# Mutating a minibinder against a DUF2442 domain-containing protein

The target was a DUF2442 domain-containing protein from Pseudomonadota.

Target sequence: MYWDVKVVKPLSDYRIYVEVEDGRKGVFDMKPYLDRGIFRELKDVHYFNQVGIVFGAVTWPNEQDIAPETLLEEMRPLESVAT

Starting binder sequence: SEKIVRLYLKKLFRDMIMLLREAVDDPRDRAIIAIYSEDYYSADEEMDDAIGLADAFIDFIRAMLESINSSELKEILKEYLSIFEEIEEDIRSQ

Co-folded model of the target and the binder:
Amino acid sequence: MYWDVKVVKPLSDYRIYVEVEDGRKGVFDMKPYLDRGIFRELKDVHYFNQVGIVFGAVTWPNEQDIAPETLLEEMRPLESVAT
Amino acid sequence: SEKIVRLYLKKLFRDMIMLLREAVDDPRDRAIIAIYSEDYYSADEEMDDAIGLADAFIDFIRAMLESINSSELKEILKEYLSIFEEIEEDIRSQ
């Protein structure tokens, strides 16, 4: 799907850099989520840095993931690649 | 593994929601989609086994079918319902 994530990289201050299949790029801030349920585990920076991609979604090893709607709505865009 | 199946079921449901949001043009149906997608996202913290998660998604889809007015949106919902039912049957046969 064109909303799938193809690149994720952990940044400082509980942020992630992302690239979407359709060429959008941005930074997503996890801080608003760090006190919510299973996302509390992300406060450990060593664990936070284990972020990856499963089925086109940003995913941590214990199944914390980001819905594509939330990612695309809330990420701060940087630069996109034209078609 | 159980984890991979759960993550795949979540992907399918999220793709369905994104397709519904792209196709919707009726404010009532848009509100219904938003309600059911929010209920799913709120429940994401209470992980079930793969069969339990598939059942929950089937229940959400059936509830949306009862509320949605657009025949185009109903066709998307029916297609995904069939997919979830097939996956659940495959899990049970393992």

Every structure and binding outcome below came from computation rather than experiment.

## Design 1

Binder Leu20 was mutated to Ala, Ala34 to Lys and Ser42 to Phe. None had touched the target consistently. For binding, the set was predicted to be inconsequential, so the starting sequence remained the working design. The new side chains also found no steady partner, although binder Arg21 gained a salt bridge to target Glu73.

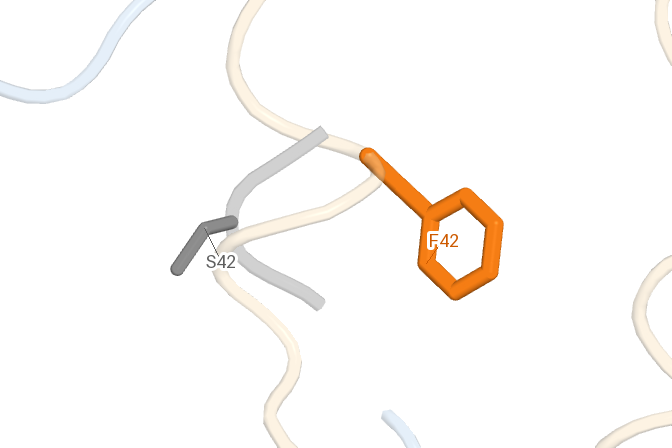
Ser42 to Phe, with the old binder laid onto the new pose (old side chain gray, new orange); target residues, otherwise blue, are too distant to appear. Throughout, dashed lines are the polar contacts of just the one model drawn; the description keeps to bonds found in a majority of the models.

## Design 2

In the binder's first helix, Arg6 was changed to Thr, Tyr8 to Ile and Leu19 to Met. Arg6 had formed a salt bridge with target Glu63, while Tyr8 and Leu19 had rested on target Phe55 and Trp3, respectively. Set against the working design, this variant was a far weaker predicted binder. It could not be placed reliably on the target, leaving the cause unresolved.

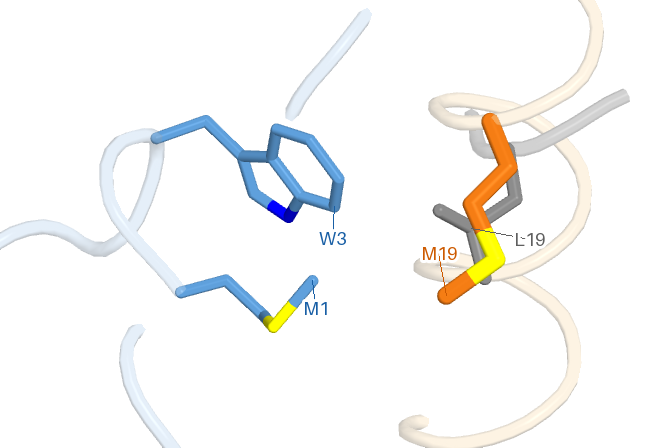
Leu19 to Met, beside target Met1 and Trp3.

## Design 3

The mutations were Tyr8 to Trp, Lys10 to Glu and Arg21 to Glu. Tyr8 had touched target Phe55, and the basic residues had paired with target Asp65 and Glu69, respectively. The variant was expected to bind much less strongly. No dependable binding geometry emerged, but placing acids opposite acids plausibly turned attraction into repulsion.

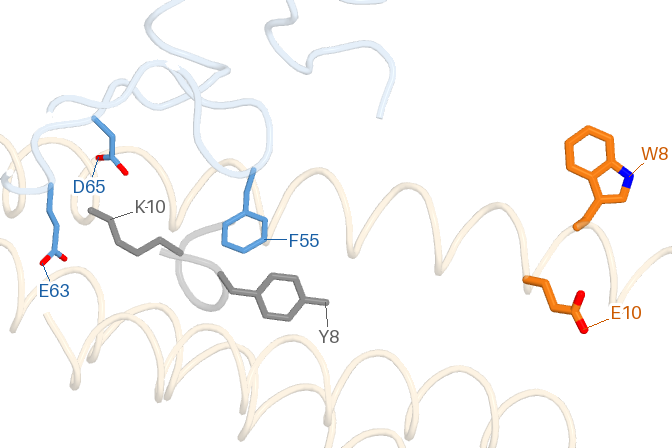
Tyr8 to Trp and Lys10 to Glu, laid onto the earlier pose, with target Phe55, Glu63 and Asp65.

## Design 4

Binder Arg14 was mutated to Tyr and, in a loop, Tyr41 to Met and Glu45 to Pro. Arg14 had paired with target Asp65 and lain against target Ala67 and Pro68. Tyr41 had touched the same alanine, whereas Glu45 had no steady contact. On this prediction, the mutations would make binding stronger, and the variant became the working design.

Tyr14 kept the arginine's neighbours, now hydrogen-bonding to target Asp65. Met41 settled against target Tyr33, Phe39 and Ile66, Pro45 grazed target Ile38, and binder Asp15 lost contact with target Met1. Flexible, nonpolar methionine may have suited that hydrophobic patch, although no mutation was tested alone.

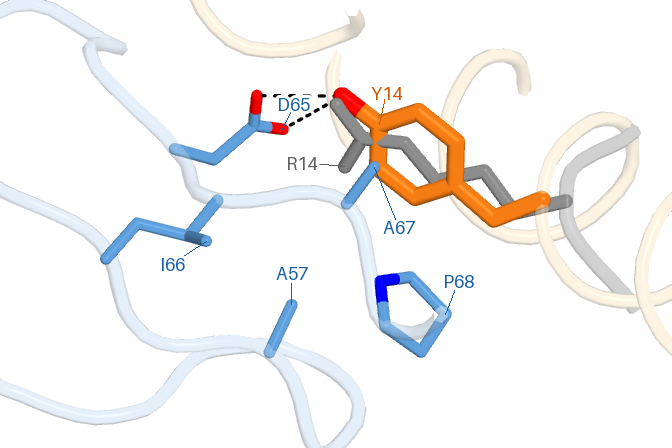
Arg14 to Tyr, with target Ala57, Asp65, Ile66, Ala67 and Pro68.

## Design 5

Asp15 to Ser was combined with Ala34 to Lys and Ser42 to Phe. Asp15 had packed against and hydrogen-bonded to target Trp3, Ala34 had no steady partner, and Ser42 had brushed target Arg36 and Phe39. In this model, the mutations appeared to leave the binder worse at binding the target.

Lys34 formed a salt bridge with target Glu73 and Phe42 met target Tyr33, Arg36 and Phe39, but Ser15 scarcely reached the tryptophan. That loss may have outweighed the gains.

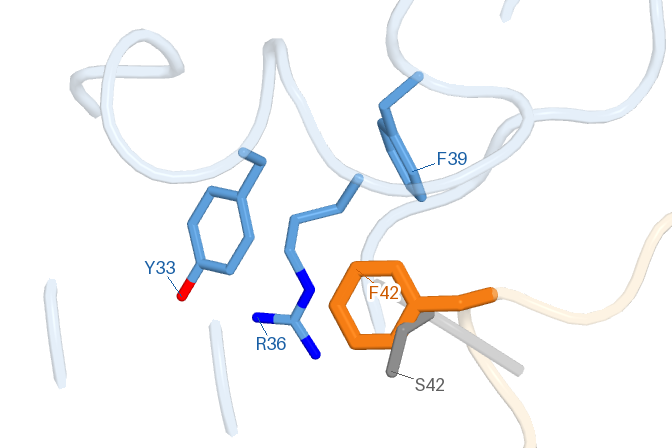
Ser42 to Phe, with target Tyr33, Arg36 and Phe39.

## Design 6

Binder Arg6 was changed to Tyr, Lys11 to Pro and Leu19 to Met. On the target, their respective partners had been Glu63, Asp4 with Phe55, and Trp3. The computed binding call was a large loss, and no reliable complex emerged. Proline probably disturbed the first helix, and two side chains that had formed salt bridges were also gone.

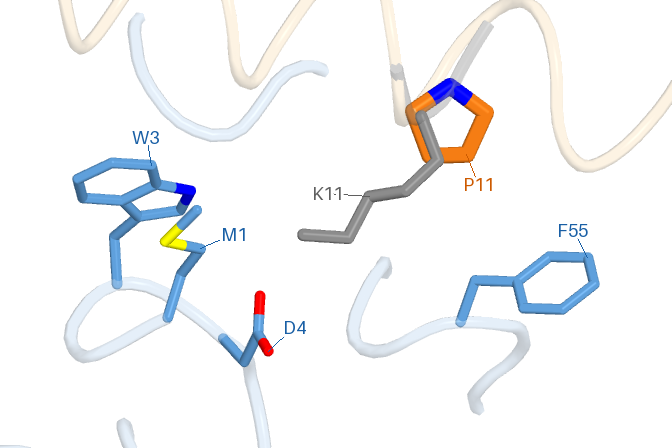
Lys11 to Pro, laid onto the earlier pose, with target Met1, Trp3, Asp4 and Phe55.

## Design 7

Ala34 to Lys and Ser42 to Phe were combined with Glu38 to Gln. Of the original residues, only Ser42 had lightly touched the target, at Arg36 and Phe39. For binding, the combination was predicted to be beneficial, and it became the working design.

Phe42 lay against target Tyr33, Arg36 and Phe39, Lys34 grazed target Glu73, and Gln38 made no steady contact. Aromatic packing was a plausible but unisolated contributor. Phe42 had found no partner in Design 1, so its fit may have depended on the mutations from Design 4.

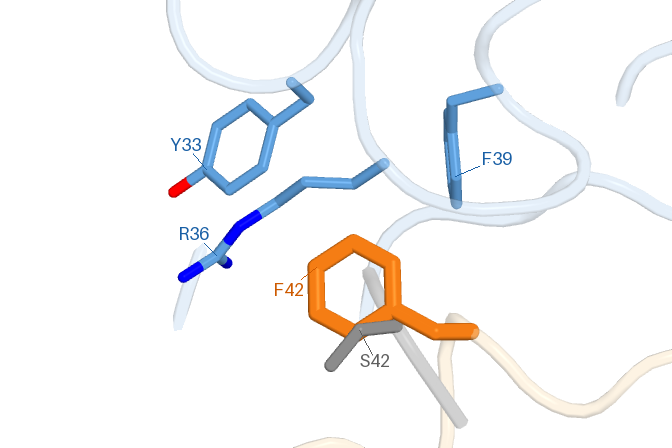
Ser42 to Phe, beside target Tyr33, Arg36 and Phe39.

## Design 8

The mutations were Tyr8 to Phe, Asp15 to Ser and Arg21 to Leu. Tyr8 had touched target Phe55, Asp15 target Met1 and Trp3, and Arg21 target Glu69. Set against the working design, the variant was a weaker predicted binder. Phe8 kept its contact, but Ser15 lost the hydrogen bond to the tryptophan, and Leu21 met the glutamate without a salt bridge. Either polar loss could have mattered.

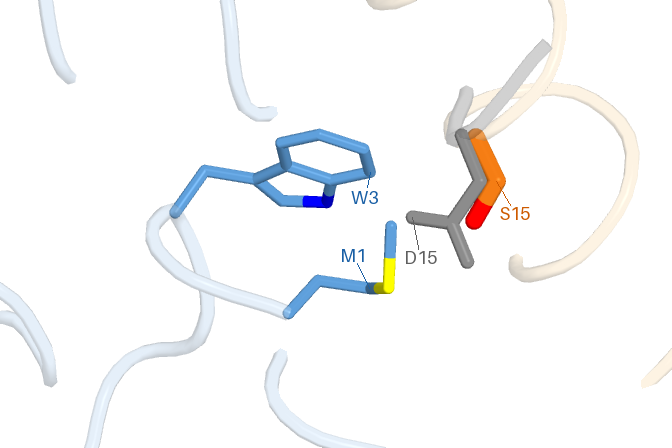
Asp15 to Ser, with target Met1 and Trp3.

## Design 9

Arg6 to Lys and Met64 to Leu accompanied Asp15 to Ser. Arg6 had paired with target Glu63, Asp15 had contacted target Met1 and Trp3, and Met64, in the third helix, lay outside the interface. The variant was expected to bind far less strongly. Lys6 preserved the salt bridge and Leu64 stayed uninvolved, while Ser15 barely reached the tryptophan. The contacts did not explain why this loss was so large.

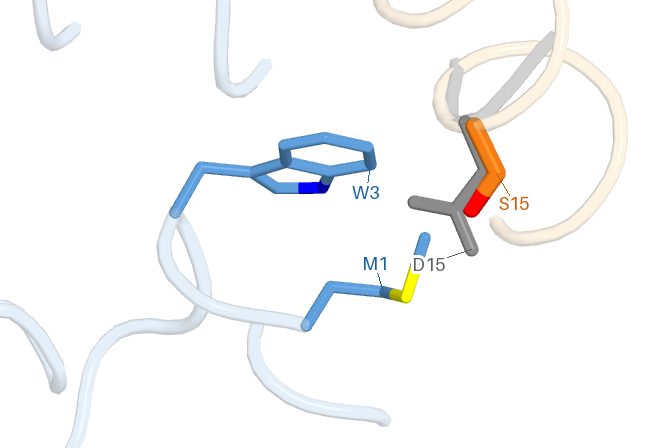
Asp15 to Ser, beside target Met1 and Trp3.

## Design 10

Binder Ile4 was mutated to Met, Asp15 to Ser and Leu65 to Ile. Ile4 had leaned on target Phe55 and Asp15 on target Met1 and Trp3, while Leu65 had no steady partner. On this prediction, binding would be weaker. Met4 reached target Val54 and Phe55, Ile65 remained uninvolved, and Ser15 again only grazed the tryptophan. Its recurrence in weaker variants suggested that serine was a poor substitute here.

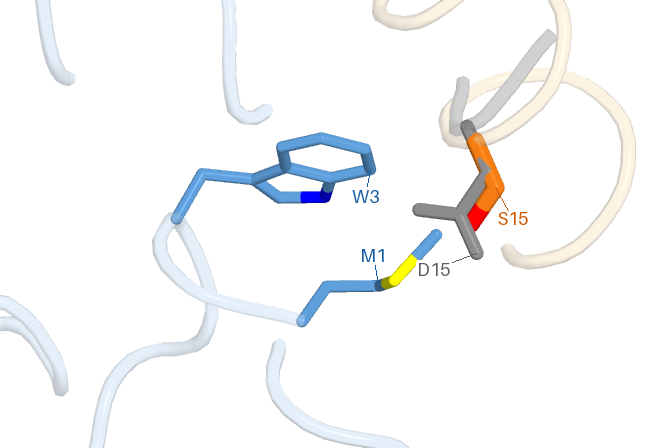
Asp15 to Ser, near target Met1 and Trp3.

## Design 11

The mutations were Arg6 to Lys, Tyr8 to Phe and Leu19 to Glu, at positions facing target Glu63, Phe55 and Trp3, respectively. In this model, they appeared to leave the binder worse at binding. Lys6 and Phe8 retained their contacts, but Glu19 only skimmed target Met1 and Trp3. A carboxylate was probably a poorer cover than leucine for the tryptophan ring.

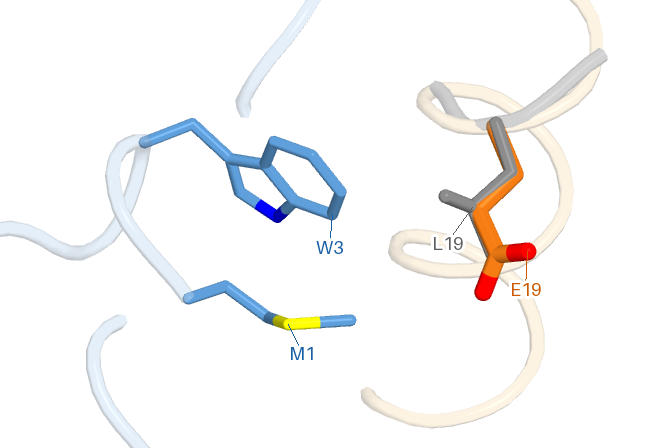
Leu19 to Glu, with target Met1 and Trp3.

## Design 12

Binder Arg6 was changed to His, Leu7 to His and Leu19 to Val. Arg6 had paired with target Glu63, Leu7 had nestled among target Val54, Phe55, Thr59 and Glu63, and Leu19 had touched target Trp3. The computed binding call was a large loss.

His6 made a hydrogen bond in place of the salt bridge, His7 lost target Thr59, and Val19 kept its contact. Weaker charge pairing and a polar ring in a partly hydrophobic site may both have contributed.

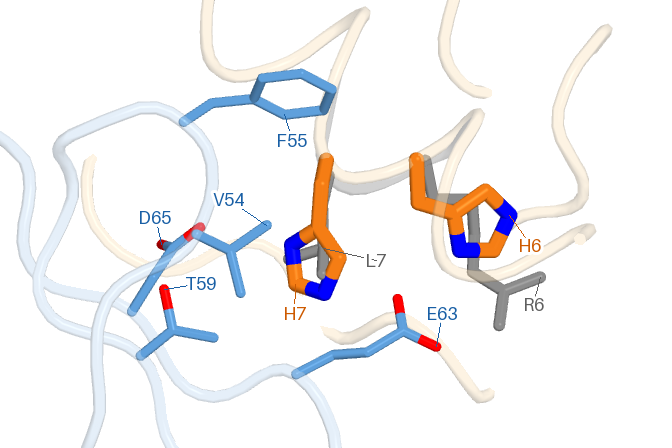
Leu7 to His and Arg6 to His, with target Val54, Phe55, Thr59, Glu63 and Asp65.

## Design 13

This design combined Lys11 to Val, Asp39 to Gln and Met41 to Arg. Lys11 had contacted target Asp4 and Phe55, Asp39 had brushed target Arg36, and Met41 had covered target Tyr33, Phe39, Ile66 and Thr70. For binding, the set was predicted to be harmful.

Val11 kept the phenylalanine contact but lost the salt bridge, and Gln39 had no steady partner. Arg41 left the hydrophobic patch, hydrogen-bonding to target Thr70 and pairing with target Glu74. These polar gains apparently did not compensate.

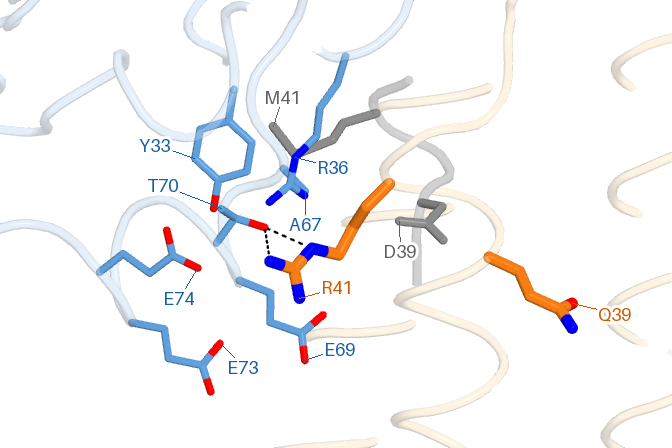
Met41 to Arg and Asp39 to Gln, with target residues including Tyr33, Arg36, Thr70 and Glu74.

## Design 14

Binder Tyr14 was mutated to Trp, Arg21 to Met and Glu22 to Leu. Tyr14 had contacted target Asp65, Ala67 and Pro68, Arg21 had paired with target Glu69, and Glu22 had hydrogen-bonded to target Tyr2. Set against the working design, the variant was a roughly equivalent predicted binder and was not adopted.

Trp14 reproduced the tyrosine's contacts, hydrogen bond included. Met21 still touched the glutamate, and Leu22 grazed target Tyr2 and Trp3. Binder Lys34 gained a salt bridge to target Glu69, perhaps offsetting the one lost.

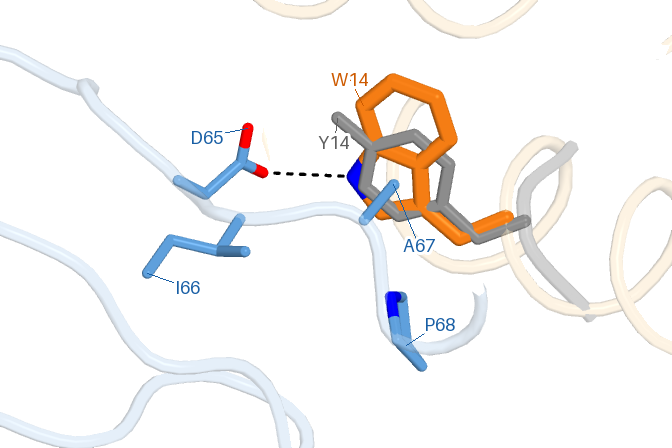
Tyr14 to Trp, with target Asp65, Ile66, Ala67 and Pro68.

## Design 15

The mutations were Ile4 to Glu, Lys10 to Ile and Glu22 to Asp, replacing the respective partners of target Phe55, Asp65 and Tyr2. The variant was expected to bind much less strongly. Its position on the target was uncertain, but charging a hydrophobic contact and removing a lysine opposite an acid were plausible causes.

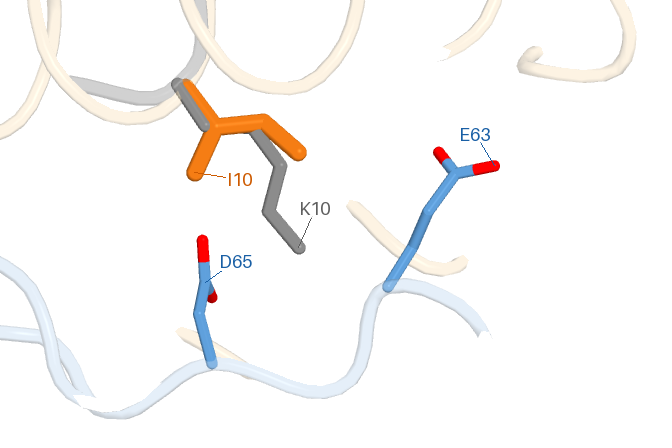
Lys10 to Ile, laid onto the earlier pose, with target Glu63 and Asp65.

## Design 16

Binder Tyr8 was changed to Asp, Asp15 to His and Met18 to Leu. Tyr8 had touched target Phe55, Asp15 target Met1 and Trp3, and Met18 target Trp3, Pro68 and Glu69. On this prediction, binding would be far weaker. No trustworthy arrangement was found, possibly because packing around both target aromatic rings was disturbed at once.

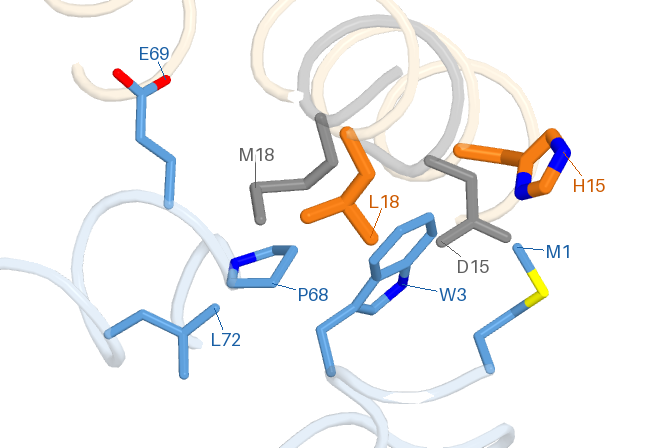
Met18 to Leu and Asp15 to His, with target Met1, Trp3, Pro68, Glu69 and Leu72.

## Design 17

Leu7 to Phe was combined with Met18 to Ala and Asp44 to Ala. Leu7 had contacted target Val54, Phe55, Thr59 and Glu63, Met18 had spanned target Trp3, Pro68 and Glu69, and Asp44 had touched target Ile38. In this model, the binder appeared much worse at binding.

Phe7 lost the threonine, Ala18 reached only the tryptophan, and Ala44 had no steady contact. Despite new contacts elsewhere, binder Ile4 and Tyr8 both left target Phe55, suggesting that the altered side-chain sizes had shifted the helix.

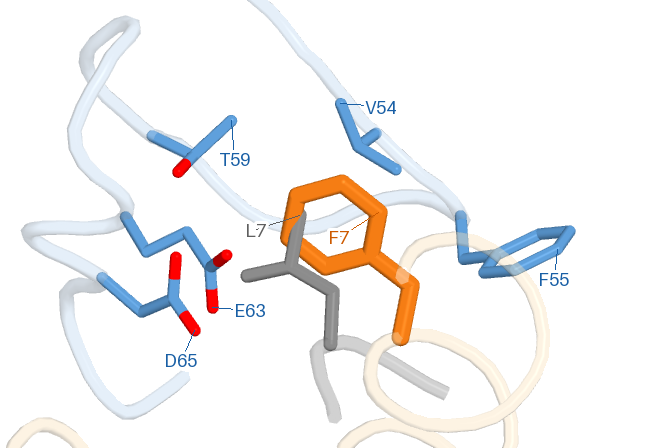
Leu7 to Phe, with target Val54, Phe55, Thr59, Glu63 and Asp65.

## Design 18

Binder Lys3 was mutated to Asp, Tyr8 to Asp and Tyr14 to Phe. Lys3 had hydrogen-bonded to the backbone of target Pro61 and touched target Glu63. Tyr8 had rested on target Phe55, and Tyr14 had hydrogen-bonded to target Asp65. The computed binding call was a large loss.

Asp3 had no steady contact, Asp8 scarcely met the phenylalanine, and Phe14 packed without the hydrogen bond. Binder Ile4 and Leu7 also lost contacts, so the start of the helix had probably loosened.

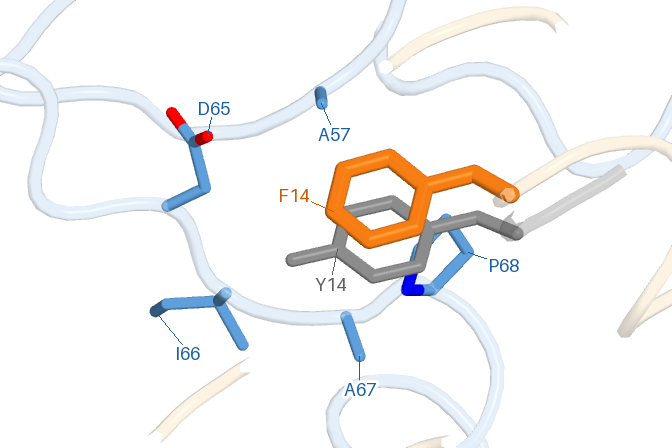
Tyr14 to Phe, with target Ala57, Asp65, Ile66, Ala67 and Pro68.

## Design 19

The mutations were Tyr8 to Met, Asp44 to Ile and Tyr80 to Glu. Tyr8 had touched target Phe55 and Asp44 target Ile38, while Tyr80, in the fourth helix, had grazed target Met1. For binding, the set was predicted to be harmful. Met8 kept its partner, and binder Lys11 gained target Gly56, but neither Ile44 nor Glu80 made steady contact. Those losses, or the missing ring at position 8, may have been responsible.

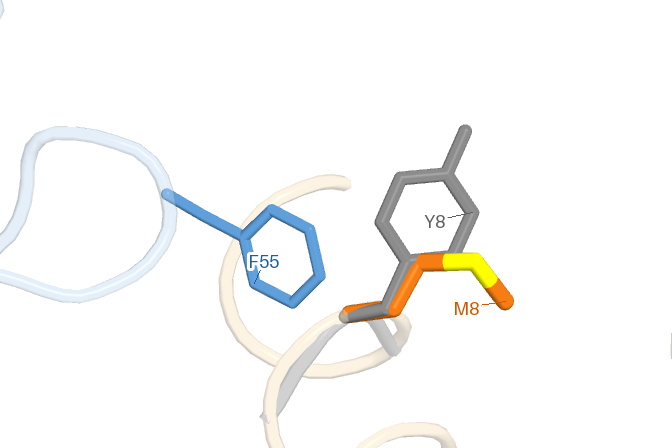
Tyr8 to Met, with target Phe55.

## What the predictions favored

Design 7 was the best overall, with a confidently modelled interface and better predicted binding than the start. It carried Arg14 to Tyr, Ala34 to Lys, Glu38 to Gln, Tyr41 to Met, Ser42 to Phe and Glu45 to Pro.

Final binder sequence: SEKIVRLYLKKLFYDMIMLLREAVDDPRDRAIIKIYSQDYMFADPEMDDAIGLADAFIDFIRAMLESINSSELKEILKEYLSIFEEIEEDIRSQ

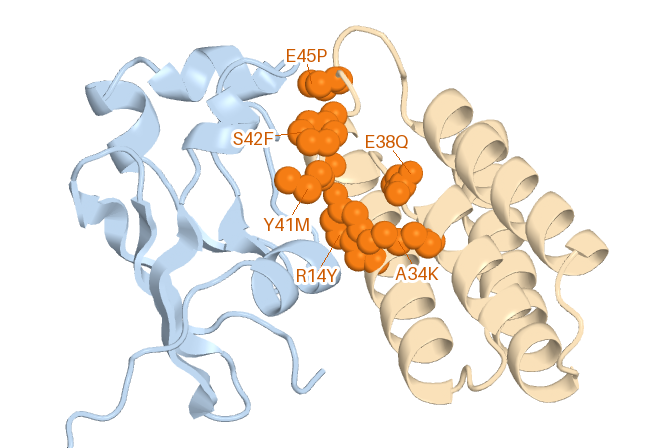
The final complex, with the target pale blue, the binder pale orange and side chains that differ from the start as orange spheres.

Because mutations came in groups, preferences at single positions remained inferences. The binder's first helix carried most of the interface. The predictions favored basic residues at positions 3, 6, 10 and 11, facing target Glu63, Asp65 and Asp4, and hydrophobic Ile4, Leu7 and Tyr8 around target Phe55. Position 14 suited an aromatic side chain able to hydrogen-bond to target Asp65, either Tyr or Trp. Around target Trp3, they favored hydrogen-bonding Asp15 and nonpolar Met18 and Leu19. In the binder's loop, hydrophobic Met41 and Phe42 covered target Tyr33 and Phe39, while positions 21 and 22 in the helix appeared more forgiving.

The predictions disfavored variants with acids at binder positions 3, 4, 8, 10 or 19, proline within the first helix, His or Phe at 7, Ser at 15, or Arg at 41. New salt bridges did not reliably make up for lost packing.